# Designing a minibinder for a phosphatidylethanolamine-binding protein

The target was phosphatidylethanolamine-binding protein from Pectinophora gossypiella.

Target sequence: MCLLVIYGEDSEVELGNSFEITDTLSPPKVTWDGDEDSLYTLIMTGPDVPFPQQPRPSQILHWLIGNIEGNDLDSGDVIAPYLQPLPPPTSDPLRYTLLVYKQNDVENFTELSTLKRKGFKIADFAEKHNLDGPVFGNFFLASTVKAIF

Starting binder: LSEEEEMKMFQALKAVVVKIIRRQVRLLVGVLGDPQDPDAKELFKLVDQQEASNDFEEAEALVQKTSDVHEKVLAKAQQ

Computed backbone of the complex, before any changes:
């Protein structure tokens, strides 16, 4: 099922539409049709486009919020604060993905001081924390404005 | 445009581009977590060279070099 993801006032993420990084400097509004009696984990990762030498073994963690009550993002525990997309200045647009998992119980997520953004393996994280899903998702493409030069 | 007006336009555009790229480099090197990495150091050097550039051809070439090194650092951060 699709997440509702809105950057700024009204720039909606719609399964692979394109944003300039200057539109993604602050975290988007995110909502989903959540069960108010359930807990959820939001994860943003990217880019997931393979490089020739390193096809998608892992990604960068851009955002992680756990223990979210229903769809109330502000109720959750921020484990990794929002980090804007970081595409190379002249690259083609790169894909960034937002996923919501359903929790089986309240989780004591790993200490924030030991959680690294680099080399993030979402499947291993979901298994470690007994996360079901993903149950909601969306993605967008991000690029630096190349045409300035 | 006069040469004077073209230089002012170049410097204004360069300032916007350098600001954007410097922020990206700072954040990416932070994710890598190794400020002594040779490619991380090269990124900061290239942004400084962009800021010191004198025309569109020089600036564009430096942005491309920065992008190539950025891709290497990004690949390291995805390992």
């Amino acid at each position: 099922m699709c997440l509702l993801v809105i950057y700024g006032e009204d720039s909606e993420v719609e399964l692979g539409n394109s944003f300039e990084i200057t539109d993604t400097l602050s975290p988007p509004k995110v909502t989903w049709d959540g069960d108010e009696d359930s807990l959820y984990t939001l994860i943003m990762t990217g880019p997931d486009v393979p490089f020739p030498q390193q096809p998608r073994p892992s990604q960068i963690l851009h955002w992680l919020i756990g223990n979210i009550e229903g769809n109330d993002l502000d109720s959750g525990d921020v484990i990794a604060p929002y980090l804007q997309p970081l595409p190379p200045p002249t690259s083609d647009p790169l894909r960034y993905t937002l996923l919501v998992y359903k929790q089986n119980d309240v989780e004591n997520f790993t200490e924030l001081s030991t959680l690294k953004r680099k080399g993030f393996k979402i499947a291993d994280f979901a298994e470690k924390h007994n996360l079901d899903g993903p149950v909601f998702g969306n993605f967008f493409l991000a690029s630096t404005v190349k045409a300035i030069f | 445009l006069s040469e004077e007006e073209e230089m002012k336009m170049f410097q204004a555009l360069k300032a916007v581009v350098v600001k954007i790229i410097r922020r990206q480099v700072r954040l990416l090197v932070g994710v890598l977590g190794d400020p002594q990495d040779p490619d991380a150091k090269e990124l900061f050097k290239l942004v400084d060279q962009q800021e010191a550039s004198n025309d569109f051809e020089e600036a564009e070439a430096l942005v491309q070099k920065t992008s190539d090194v950025h891709e290497k650092v990004l690949a390291k951060a995805q390992q």

All structures and binding effects here were computed predictions, not measurements.

## The end of helix 3

The first mutant combined Ala77Phe and Gln78Asn. In the starting binder, the initial parent, Ala77 touched the target's Ile60 and hydrogen-bonded to Gly119 through its backbone, while Gln78 lay against Pro47, Phe51, Ser58 and Ile60. Predicted binding was on par with the parent's, which was kept. Phe77 reached the target's Lys118, but the shorter Asn78 left Pro47 and Ile60, so gain and loss may have cancelled.

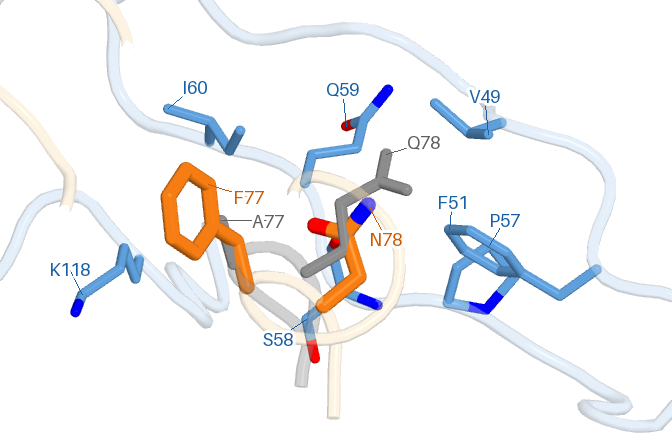
Gln78Asn and Ala77Phe near the target's Phe51, Ser58, Ile60 and Lys118, with old side chains gray, new ones orange and target residues blue. Here and below, any dashes link polar atoms that lie close in one sampled model; some don't hold up in repeat predictions, and the text doesn't count them.

Next came Phe10Leu, Ala59Phe, Ser67Ala and Gln78Met. Phe10 had grazed the target's Phe149, Ala59 had rested on it, and Ser67 had hydrogen-bonded to Thr90. Computed binding showed essentially no change, and the parent stayed. Phe59 kept the contact with the target's Phe149, and Met78 those with Pro47 and Ile60. Ala67 gave up the Thr90 hydrogen bonds, suggesting that they were dispensable in this combination.

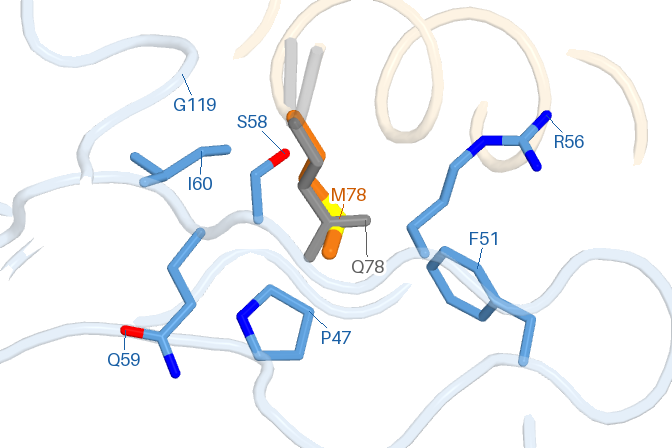
Gln78Met beside the target's Pro47, Ser58 and Ile60.

## Helices 1 and 3 and the target's proline-rich loop

Lys14Leu, Leu27Gly, Val31Gly and Phe56His were tested together. Leu27 had covered the target's Leu83, Gln84 and Leu86, and Val31 its Ile60, Arg117 and Lys118. Phe56 had met Phe149, which Lys14 only brushed. Modeling suggested a large loss of affinity, with no reliable placement of the binder. The glycines probably removed nonpolar packing and loosened helix 1.

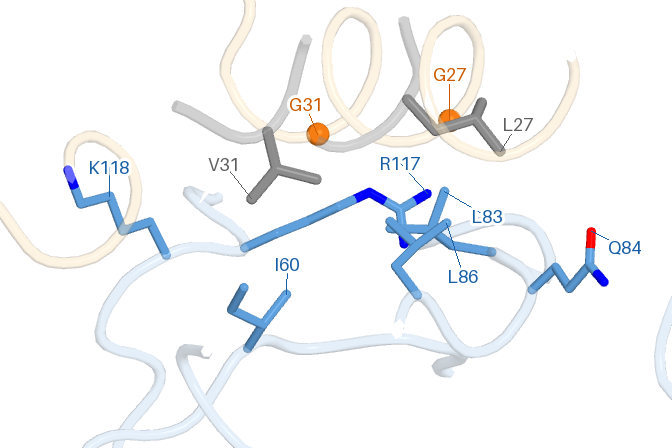
Val31Gly and Leu27Gly near the target's Ile60, Leu83, Leu86 and Lys118.

Another mutant carried Phe56Tyr, His70Asp, Leu74Ala and Ala77Lys. His70 had lain along the target's Pro87, Pro88 and Pro89 and hydrogen-bonded to the Leu86 backbone. Leu74 had touched Pro47, Phe51 and Pro88. With these substitutions in the sequence, expected affinity was far lower, and the binding position was uncertain. Adding charges and shortening Leu74 plausibly suited this largely nonpolar surface poorly.

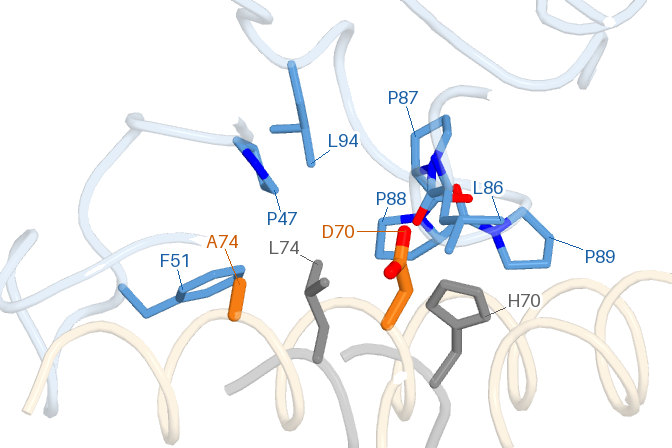
His70Asp and Leu74Ala, overlaid on the parent's pose, near the target's Phe51 and Leu86 to Pro89.

His70Trp and Gln78Ile replaced the histidine on the proline loop and the glutamine beside the target's Pro47. Together they sharply decreased predicted affinity. Trp70 still covered the prolines but lacked the hydrogen bond to the target's Leu86, and Ile78 merely grazed Lys116. Either loss could have been responsible.

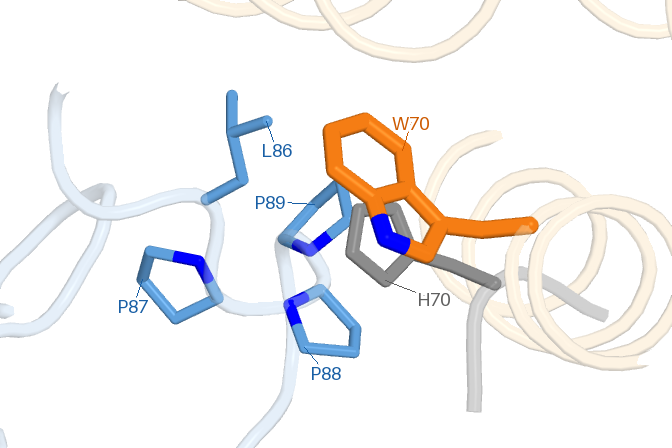
His70Trp against the target's Leu86, Pro87, Pro88 and Pro89.

Phe10Met, Arg23Leu, Leu28Gly and Phe56Leu followed. Arg23 had hydrogen-bonded to the target's Gln84 and Leu28 had leaned on Leu86, while both phenylalanines faced Phe149. Predicted binding was much worse than the parent's, and no dependable complex emerged. Losing a polar anchor along with nonpolar bulk was a likely cause.

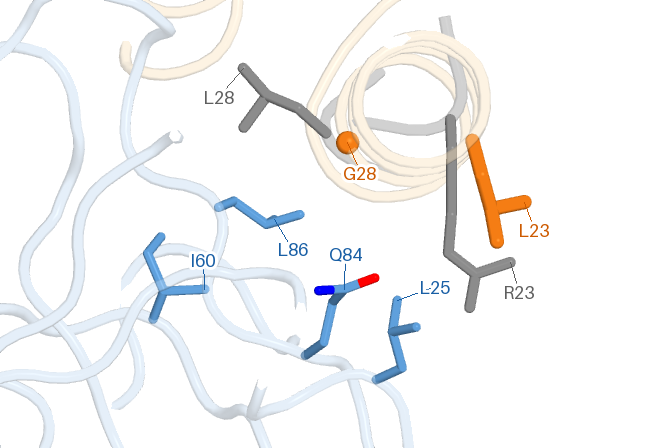
Arg23Leu and Leu28Gly near the target's Gln84 and Leu86.

Val16Lys, Leu32Tyr, His70Phe and Gln78Leu formed the next mutant. Val16 had made no lasting contact, and Leu32 had only skimmed the target's Lys118. The computed change in binding was a large decrease. The binder shifted, placing Tyr32 on the target's Leu83, Gln84 and Leu86 and Leu78 on Ile60 and Arg117. Phe70 could not hydrogen-bond to Leu86, and Arg23 lost its bond to Gln84, so the new packing apparently failed to replace the old anchors.

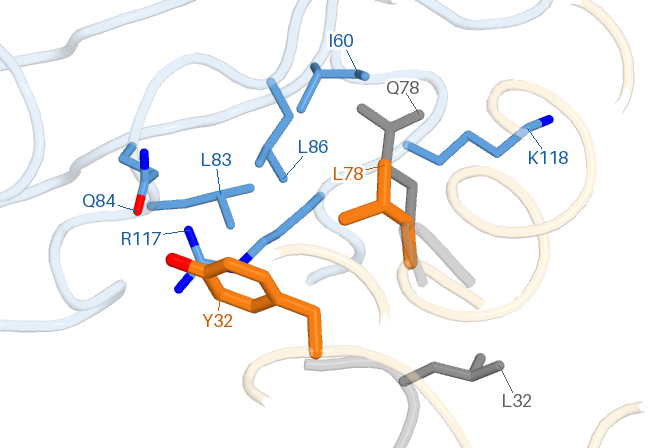
Gln78Leu and Leu32Tyr, with the parent overlaid on the new pose, near the target's Ile60, Leu83, Leu86 and Arg117.

## Around the target's Phe51 and Leu86

Glu71Asp and Leu74Val shortened two side chains that had rested on the target's Phe51. Modeling suggested that the binder lost much of its affinity, and its position was poorly defined. Although chemically conservative, these residues may have been too short to reach the ring, and both favor helices less than the originals.

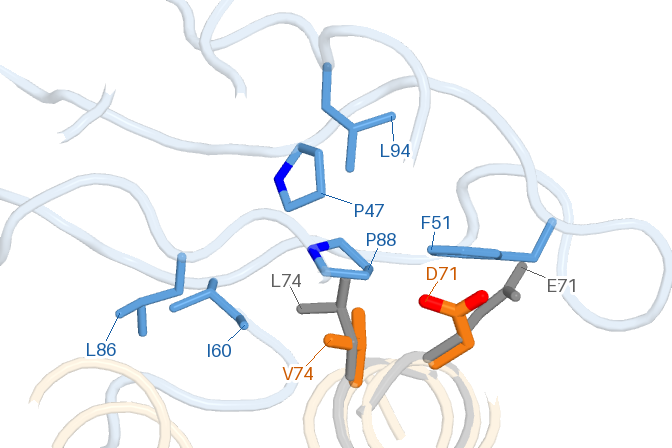
Leu74Val and Glu71Asp, overlaid on the parent's pose, near the target's Pro47, Phe51 and Pro88.

Leu28Tyr, at a contact with the target's Leu86, was paired with Gln78Met, beside Pro47. Once both were present, expected affinity was far lower, with no convincing binding mode. Met78 had been tolerated in an earlier combination, so suspicion fell on Tyr28, whose ring may have been too bulky.

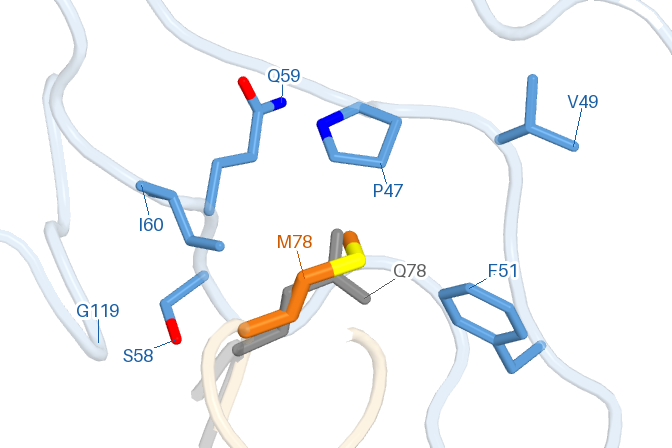
Gln78Met, overlaid on the parent's pose, near the target's Pro47, Phe51 and Ile60.

Arg23Gly, Leu27Ile, Leu28Asn and Val31Thr altered the face of helix 1 that had met the target's Gln84, Leu86 and Ile60. The set greatly decreased predicted affinity and left the pose unresolved. Removing the arginine and making two nonpolar contacts polar probably weakened this whole patch.

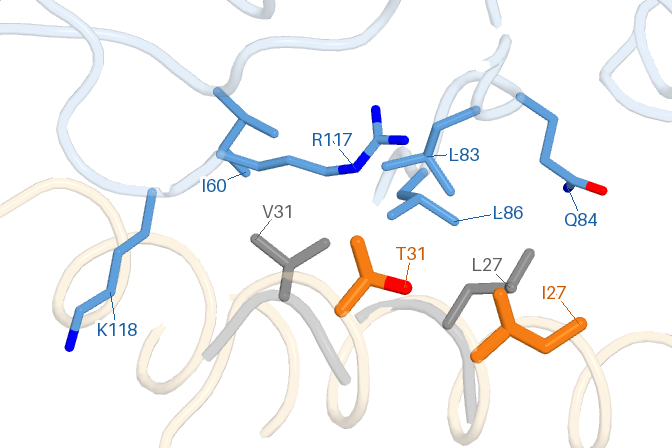
Leu27Ile and Val31Thr, overlaid on the parent's pose, near the target's Ile60, Leu83 and Leu86.

Leu27Tyr, Val31Glu, Phe56Met and Glu71Met changed residues that had touched the target's Leu86, Ile60, Phe149 and Phe51, respectively. Modeled binding fell far below the parent's, again without a trustworthy pose. Glu31 might have been expected to suit the target's Arg117 and Lys118, but the site may instead have needed a nonpolar partner for their hydrocarbon stems. The other substitutions could also have contributed.

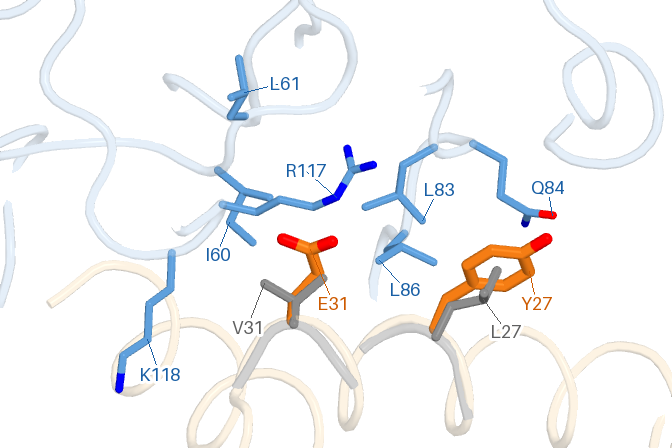
Leu27Tyr and Val31Glu, overlaid on the parent's pose, near the target's Leu86, Arg117 and Lys118.

## Contacts with the target's Leu86, Gln84 and Ile60

His70Tyr and Ala77Val revisited the residues on the target's proline loop and Ile60. The computed change in binding was an increase, and this mutant became the parent. Tyr70 kept the hydrogen bond to the target's Leu86 backbone and also packed against that residue, while Val77 added contact with Lys118. Neither was tested alone, but a ring able to make that bond seemed to matter, since the Trp70 and Phe70 mutants had both lacked it.

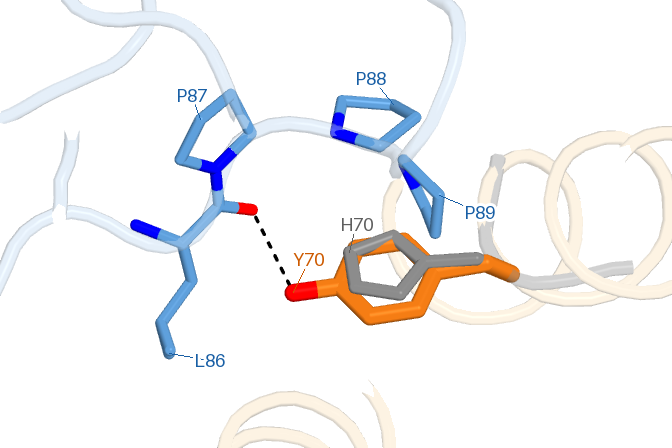
His70Tyr against the target's Leu86, Pro87, Pro88 and Pro89.

On this parent, Arg23Leu and Gln64Glu replaced hydrogen-bonding partners of the target's Gln84 and Thr90. Modeling suggested that the binder lost affinity, so neither was kept. Leu23 hardly reached Gln84, and Glu64 touched Thr90 without bonding to it. The missing hydrogen bonds were the likely reason.

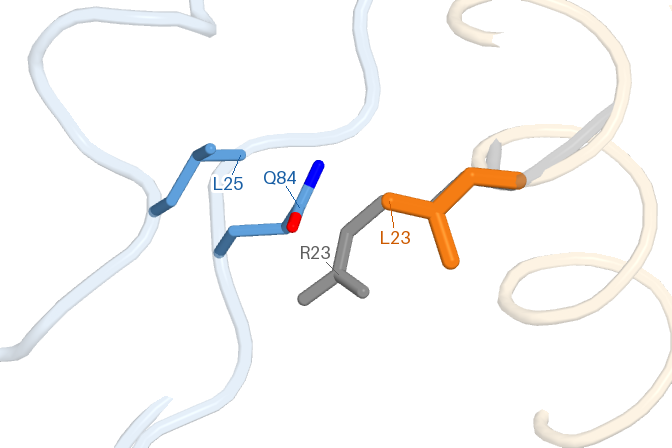
Arg23Leu near the target's Leu25 and Gln84.

Val31Ile and Glu60Lys came next. Val31 had sat against the target's Ile60, Arg117 and Lys118, and Glu60 had just brushed Phe149. With both substitutions, expected affinity was about unchanged, and the parent stayed. Ile31 additionally reached the target's Leu83 and Lys60 settled on Phe149, but these contacts brought no evident benefit.

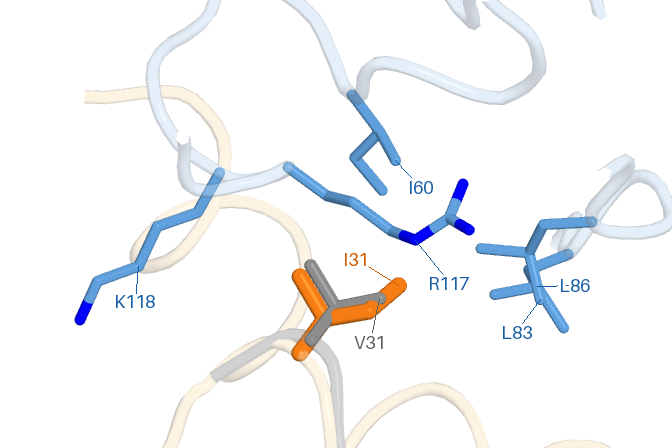
Val31Ile among the target's Ile60, Leu83, Arg117 and Lys118.

## Along helix 3

Gln64Phe and Gln78Leu replaced glutamines that had hydrogen-bonded to the target, the first to Thr90 and the second to Pro47, Arg56 and Ser58. The pair did not appreciably alter predicted affinity and was not carried forward. Phe64 lay on the target's Thr90, and Leu78 on Pro47, Val49 and Gln59, keeping a backbone bond to Ser58. Nonpolar packing may have offset the lost polar contacts.

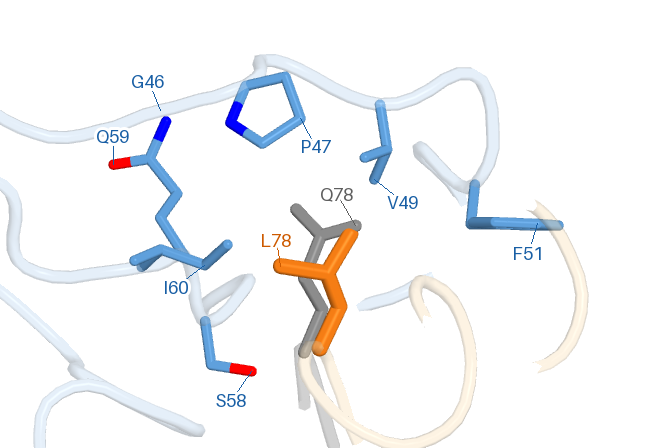
Gln78Leu near the target's Pro47, Val49, Ser58 and Gln59.

Leu1His, Ala59Phe, Glu60Lys and Gln78Leu were then combined. Leu1 had no stable target contact, Ala59 and Glu60 faced the target's Phe149, and Gln78 bonded near Pro47. Predicted binding was better than the parent's, and all four were kept. His1 stayed out of the interface, Phe59 and Lys60 packed on the target's Phe149, and Leu78 met Pro47, Phe51 and Gln59. The latter three had each appeared in neutral mutants, so the gain may have depended on their combination.

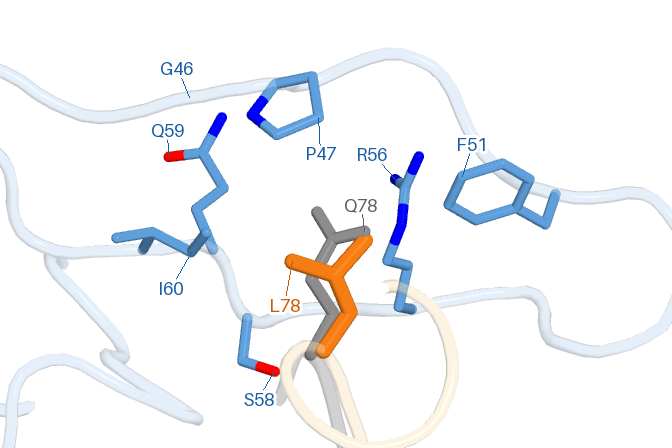
Gln78Leu near the target's Pro47, Phe51, Ser58 and Gln59.

## What the predictions favor

That mutant was the best design overall, carrying Leu1His, Ala59Phe, Glu60Lys, His70Tyr, Ala77Val and Gln78Leu. It had a confidently modeled interface and was predicted to bind far better than the starting binder.

Final binder: HSEEEEMKMFQALKAVVVKIIRRQVRLLVGVLGDPQDPDAKELFKLVDQQEASNDFEEFKALVQKTSDVYEKVLAKVLQ

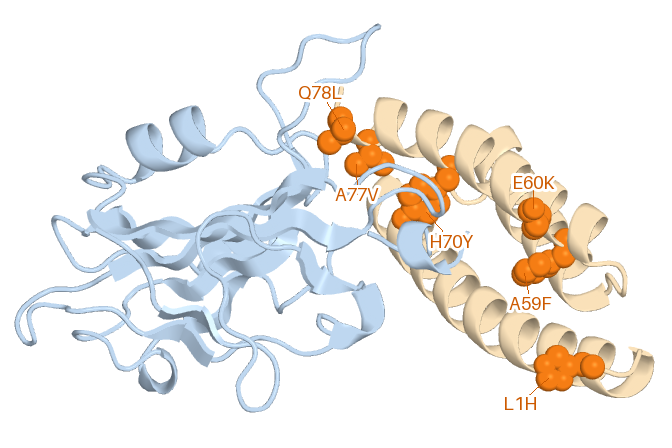
The final complex, with the target pale blue, the binder pale orange and side chains that differ from the start as orange spheres.

The predictions favored broad nonpolar coverage held by well-placed hydrogen bonds. On the target's Leu86 to Pro89 loop, binder position 70 did best with a ring that could also bond to the backbone, as tyrosine did. Helix 1 did well with leucines at 27 and 28, valine or isoleucine at 31, and Arg23 bonding to the target's Gln84. The binder's Gln24, never varied, bonded to the target's Pro87 and Thr144.

On helix 3, the favored design placed Leu74 and Leu78 against the target's Phe51, Val77 against Ile60, and Phe56, Phe59 and Lys60 around Phe149. Because substitutions always came in groups, individual preferences remained inferences. The predictions argued against glycine or polar residues in the nonpolar patch of helix 1, bulky rings at 27 or 28, shortening 71 and 74 together, and any residue at 70 that gave up the hydrogen bond to the target's Leu86.